Target: MMVYQEDQEFQKVDYTEKGFPQGSYESCTFIDCNFSNTDLSTCNFTDCDFKGCNLGMAKLSNTVLNDVRFNECKLLGLHFEDSNRVLFSVKFKKSNLHLSCFYQLKMKQTSFLECQLEEVDFTETDLTSAVFEQCNLAGAVFDNTILEKANFCSSFNFQINPNQNKMKQAQFSRTELAGLLGSFPIKIV

Starting binder: DQDVVERFQVLVFDARFLAERPLNDKQRKHTAQMILRFTKRALKKFKENISEEPIAARQAFIDTLREKAENDPKVPPEVKEDLREIAKLN

The predicted pose of the binder on its target:
Amino acid sequence: MMVYQEDQEFQKVDYTEKGFPQGSYESCTFIDCNFSNTDLSTCNFTDCDFKGCNLGMAKLSNTVLNDVRFNECKLLGLHFEDSNRVLFSVKFKKSNLHLSCFYQLKMKQTSFLECQLEEVDFTETDLTSAVFEQCNLAGAVFDNTILEKANFCSSFNFQINPNQNKMKQAQFSRTELAGLLGSFPIKIV
Amino acid sequence: DQDVVERFQVLVFDARFLAERPLNDKQRKHTAQMILRFTKRALKKFKENISEEPIAARQAFIDTLREKAENDPKVPPEVKEDLREIAKLN
């Protein structure tokens, strides 16, 4: 059954039992909802807010995420690379994206604010002018990643090999520069 | 430990993704490499969380995950083989 919802607010709904109604959701807000392990495939979320939601291991096959904001969400193990790539536009705030993947996505100017990005896979992702503000990037993978003009000034625990990534004009704080030297056999005290 | 449990849950989810999605050769290779990396890291965390546990308890946890993957027909054979090899490393 395909639904269309506009300007609706959904609070504390548990979609793990009966599943999530597939369809289009425009300018909707989901508050404290549980989407863990649910099938969101082919859904269209446009101009939507997710606040306090759990989307861990949800299926995003051909899911449209157009102008979508995640605030205080658990986004464990998501394959964002499997979403619909037309008009993919997201912002993340105070969210946990542990073990998620953005392989080959075009994510210019994307904002990650106060996010846990441990072990997130950014392989071949276009993060031109992206902003990582106060993010924990421990174990995050940057391999053939476009990071030109990306801002990491307030983020930490990253390991980024400058020889494997495009980093022209990328910004880093002086105190975290050791994260660019991990491929060298040196000690940093 | 909840972090270790979540890591292995994601591994099973990723294995299903690899099996079910119509990935091209590059996507398939990347997904397989990512699963391998996550497997190694999950095992490292498992060892850290049960460093005082008997070897038998660690092996039982790994065997449980292997059996779950073996009994899931959507899990690719190469992931099942990887889990069999990891179980032998104990």

The target is an MCBG-like protein from Bacteroidota, possibly a single domain of it, and the binder is a 90-residue miniprotein. The site consists mostly of loops. Binder helix 1 lies across the target's Met57, Leu76, Gly77, His79 and Leu99, while helix 2 runs past the target's Cys101, Tyr103, Glu119 and Asp121. All structures and outcomes here come from computed predictions, and no affinity has been measured. Each variant is compared with the parent, the best design so far.

With R7A+K26P+M34R, the modelled interface deteriorates sharply. No reliable pose emerges, so only the parent's contacts offer clues. Alanine cannot keep Arg7's salt bridge to the target's Glu119, and arginine puts a charge where Met34 rests against the target's Cys101 and Asp121. Proline may also disturb helix 2.

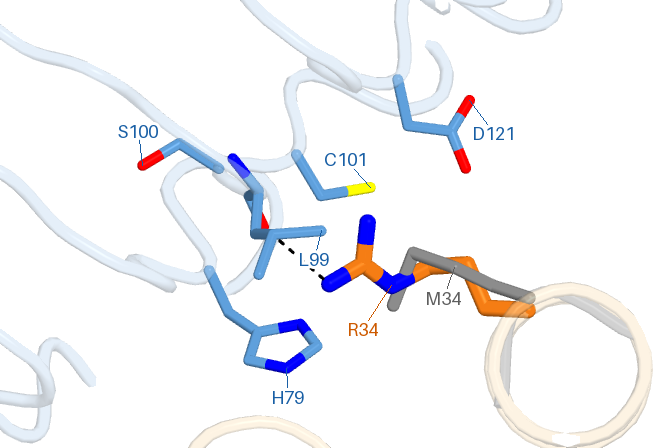
M34R near the target's Leu99, Cys101 and Asp121, with the old side chain gray, the new one orange and target residues blue. Here and below, any dashes link polar atoms that lie close in one sampled model; the text follows the consensus of the predictions, so the two can differ.

R7Q+F17D+H30E comes out far behind in the prediction, again without a settled pose. In the parent, Phe17 touches the target's His79 and Asp82, and His30 hydrogen-bonds to the target's Asp121. Both become acids facing acids, a plausible source of repulsion, and position 7 loses its charge.

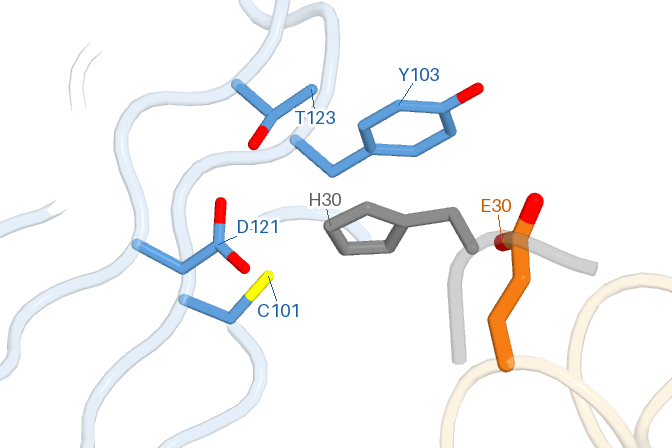
H30E, overlaid on the parent's pose, with the target's Tyr103, Asp121 and Thr123.

For F13I+F38W+R41S, predicted binding is greatly reduced. Phe13 spans the target's Met57, Lys59 and His79, whereas isoleucine reaches only Met57. Ser41 trades a salt bridge to the target's Glu119 for a hydrogen bond. Trp38 adds a bond to that residue's backbone, apparently too little compensation.

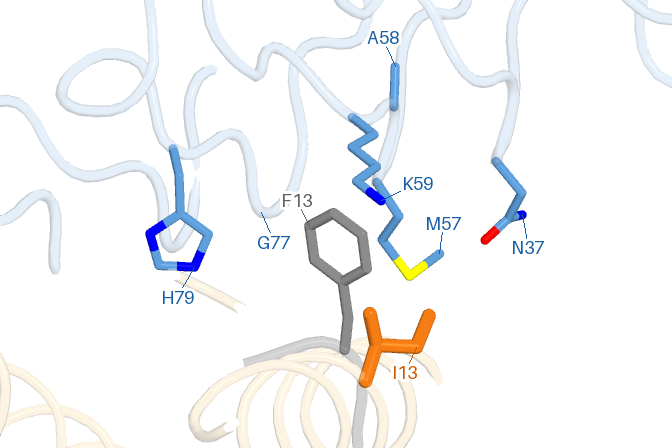
F13I beside the target's Met57, Lys59 and His79.

R7N+F13V+R41K also falls well behind in the prediction. Val13 retains only the target's Met57, and Asn7 gives up the salt bridge to the target's Glu119. Lys41 keeps its own bridge to Glu119, making the other two mutations likelier culprits.

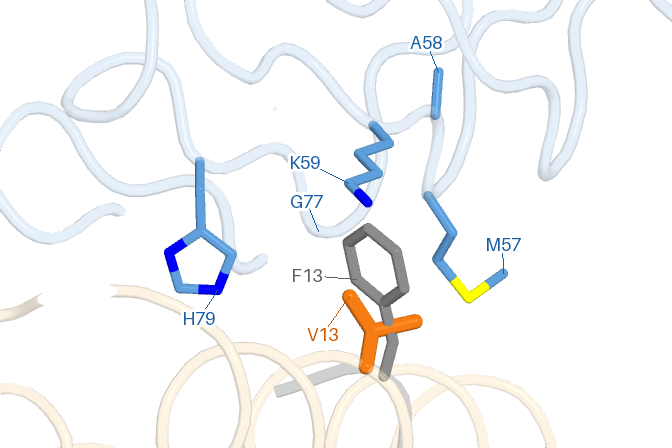
F13V with the target's Met57, Lys59 and His79.

Under D3H+Q9L+H30E, the modelled interface deteriorates badly, and the binder cannot be placed with confidence. The parent's Asp3 only grazes the target's His98, and Gln9 leans on the target's Met57. Suspicion falls on Glu30, again an acid beside the target's Asp121, though it is not tested alone.

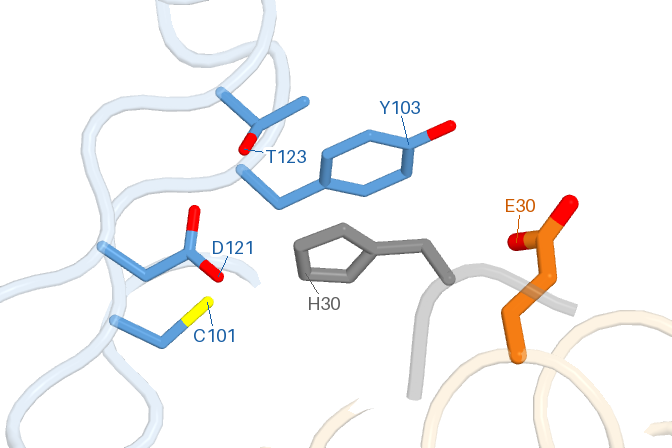
H30E superimposed on the parent's pose, near the target's Cys101, Tyr103 and Asp121.

V10L+F13V+M34K greatly reduces predicted binding and yields no dependable pose. The parent's Val10 nestles among the target's Met57, Leu76, Gly77 and Leu99, where leucine may be too long. The variant also shrinks position 13 and puts a charge at 34.

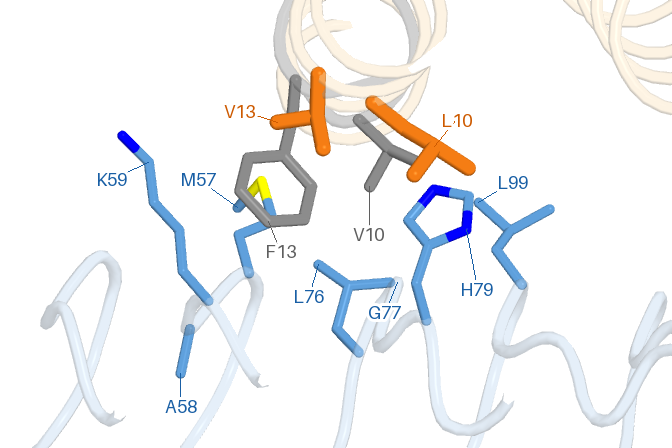
V10L and F13V against the target's Met57, Leu76, Gly77 and Leu99.

With Q9N+F13L+R37H, the design comes out far behind in the prediction. The shorter Asn9 slips off the target's Met57, while Leu13 touches nothing else. His37 loses arginine's salt bridge to the target's Asp121. New contacts from the binder's Arg7 and Leu11 do not appear to offset these losses.

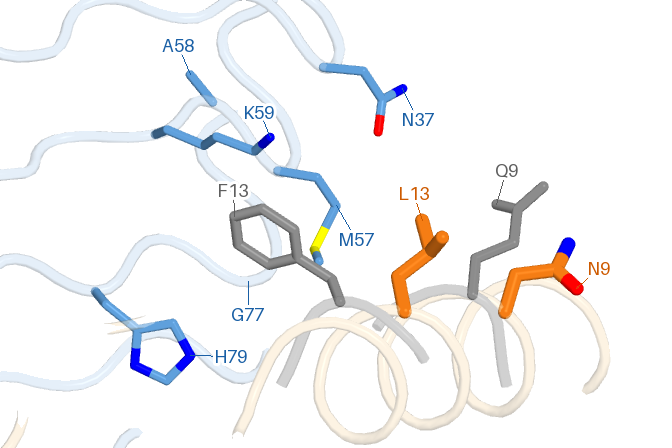
F13L and Q9N around the target's Met57, Lys59 and His79.

D3T+V10L+H30I brings a steep drop in predicted binding, with no trustworthy pose to inspect. Leu10 may again crowd its niche. Isoleucine cannot replace His30's hydrogen bond to the target's Asp121, and may fit less well against the target's Tyr103 and Thr123.

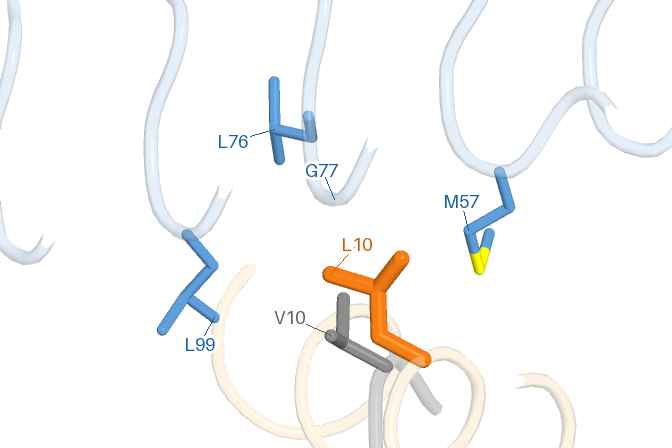
V10L among the target's Met57, Leu76, Gly77 and Leu99.

For F13L+F17H+R21T, the modelled interface deteriorates markedly. His17 stays on the target's His79 and hydrogen-bonds to the target's Asp82, but Leu13 again covers only the target's Met57. Thr21, much shorter than arginine, loses both the salt bridge to Asp82 and the hydrogen bond to the target's Ser61.

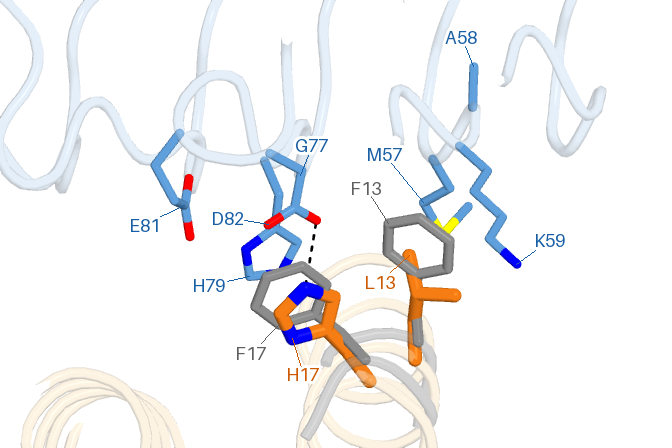
F13L and F17H with the target's Met57, His79 and Asp82.

With F13H+A32V+F38R, the modelled interface improves, and this variant becomes the parent. His13 keeps a ring on the target's Met57 and adds a hydrogen bond to the backbone of the target's Gly77. Arg38 packs against the target's Leu99, as phenylalanine did, while bonding to the backbone of Leu99, Ser100 and Glu119. Val32 makes no lasting contact. The gain plausibly comes from satisfying exposed backbone groups, though the mutations cannot be credited separately.

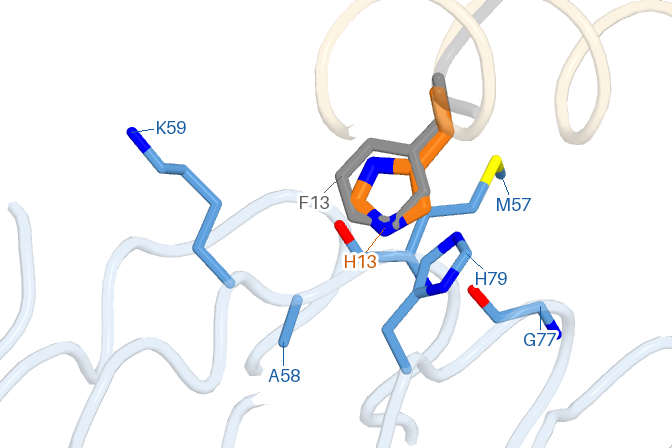
F13H beside the target's Met57, Gly77 and His79.

E6A+F17Y+R38K leaves predicted binding essentially unchanged, and the parent stays. Tyr17 preserves the ring's contacts with the target's His79, Glu81 and Asp82. Lys38 still lies against the target's Leu99 and bonds to its backbone, though no longer to Ser100 or Glu119. Ala6 drops the salt bridge to the target's Lys74, which therefore seems dispensable in this combination.

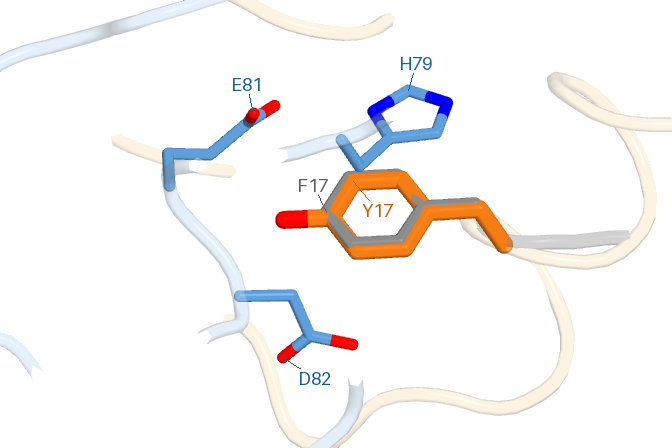
F17Y with the target's His79, Glu81 and Asp82.

H13R+R21K+R37M comes out well behind in the prediction. Arg13 bonds to the target's backbone at Met57 and Gly77, so such bonds alone do not ensure a gain. Lys21 keeps the salt bridge to the target's Asp82 but lets go of Ser61. Met37 exchanges the bridge to the target's Asp121 for packing on Val141, probably a poor trade.

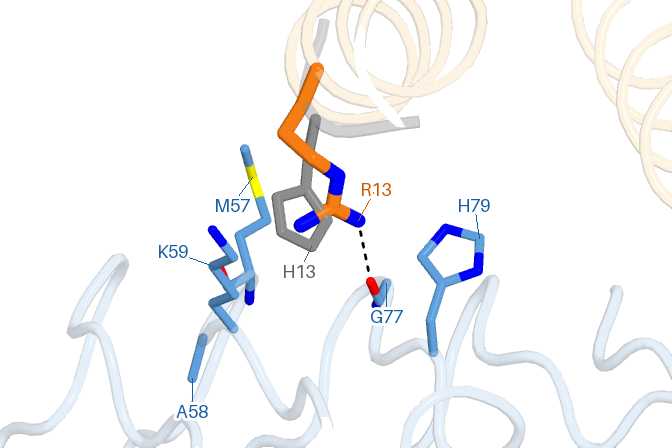
H13R near the target's Met57, Ala58 and Gly77.

With E6K+R7P+R38E, predicted binding is severely reduced. Lys6 loses touch with the target, and Pro7 forfeits the salt bridge to the target's Glu119 while possibly distorting helix 1. Glu38 cannot donate arginine's hydrogen bonds to the target's backbone, and it brings negative charge toward Glu119.

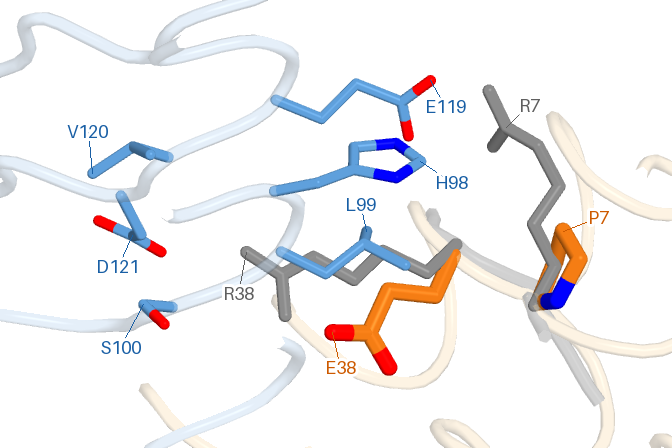
R38E and R7P with the target's Leu99, Ser100 and Glu119.

D3Q+K26A+R37K makes the modelled interface deteriorate substantially. Gln3 gains packing on the target's His98, but Ala26 loses the salt bridge that Lys26 makes to the target's Glu124 in this parent. Lys37, despite its charge, does not keep the bridge to the target's Asp121, suggesting that arginine's reach or shape matters.

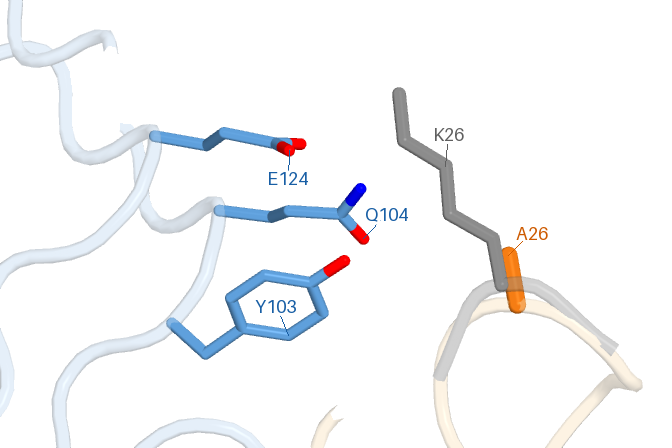
K26A beside the target's Tyr103, Gln104 and Glu124.

For E6R+Q27N+R37L, the prediction places the variant far behind. Arg6 loses the salt bridge to the target's Lys74, and Leu37 the one to Asp121. Whereas Gln27 rests on the target's Tyr103, Asn27 bonds to the target's Glu81, Asp82 and Arg85. This suggests a shifted binder, with its Lys26 now unfavorably close to Arg85.

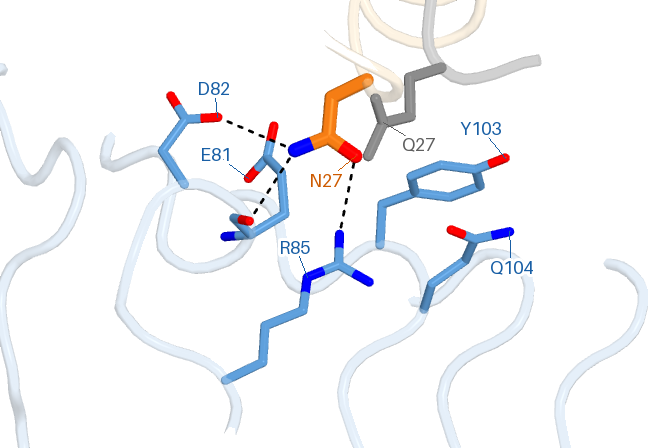
Q27N with the target's Glu81, Asp82, Arg85 and Tyr103.

D14S+F17E+R38L sharply reduces predicted binding. Ser14 maintains the hydrogen bond to the target's His79, but Glu17 replaces ring packing with a negative charge near the target's Asp82. Leu38 merely brushes the target's Leu99 and offers its backbone no side-chain hydrogen bonds.

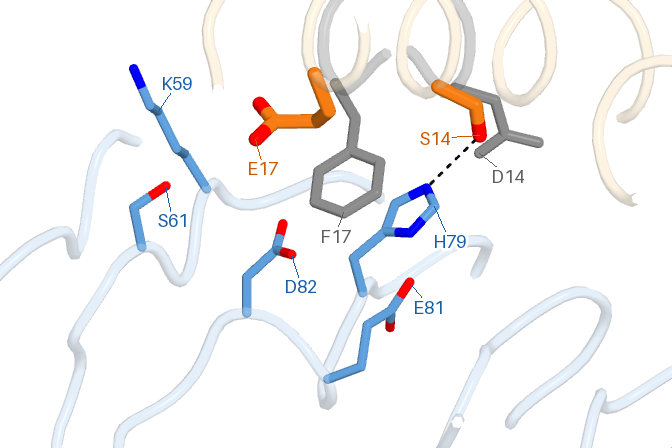
F17E and D14S near the target's His79, Glu81 and Asp82.

D14N+R41K+P76K comes out ahead in the prediction and becomes the parent. Asn14 keeps the hydrogen bond to the target's His79, and Lys41 keeps the salt bridge to the target's Glu119 while also packing against it. The binder's Lys76 makes no persistent contact, and His13 switches its backbone partner from the target's Gly77 to Ala58. These contacts do not clearly explain the gain, although a more positive binder may suit the site's acidic residues.

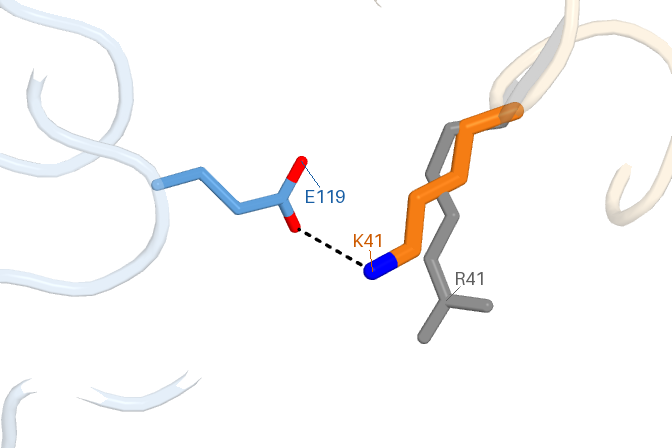
R41K and the target's Glu119.

That design is the best overall. It carries F13H+D14N+A32V+F38R+R41K+P76K, and its interface is confidently predicted and improved over the start.

Final binder: DQDVVERFQVLVHNARFLAERPLNDKQRKHTVQMILRRTKKALKKFKENISEEPIAARQAFIDTLREKAENDPKVKPEVKEDLREIAKLN

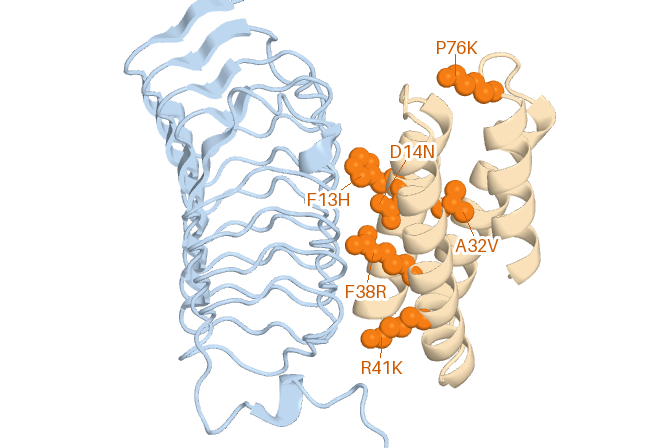
The final complex, target pale blue and binder pale orange, with side chains that differ from the start as orange spheres.

Because every variant combines mutations, what this target wants from a binder remains an inference. On helix 1, the predictions favor a compact valine at 10 in the target's hydrophobic niche, histidine at 13 against Met57 and the nearby backbone, a hydrogen-bonding partner for His79 at 14, and phenylalanine or tyrosine at 17. On helix 2, they favor histidine at 30 and methionine at 34, flanking the target's Asp121.

Around that core, they favor long, basic side chains on the binder: Arg7 and Lys41 or Arg41 for the target's Glu119, Arg21 for its Asp82, Arg37 for its Asp121, and arginine or perhaps lysine at 38 for the backbone around its Leu99. They argue against acids at binder positions 17, 30 and 38, aliphatic residues at 13, extra bulk at 10, positive charge at 34, proline in the contacting helices, and giving up the arginines at 7, 21 and 37.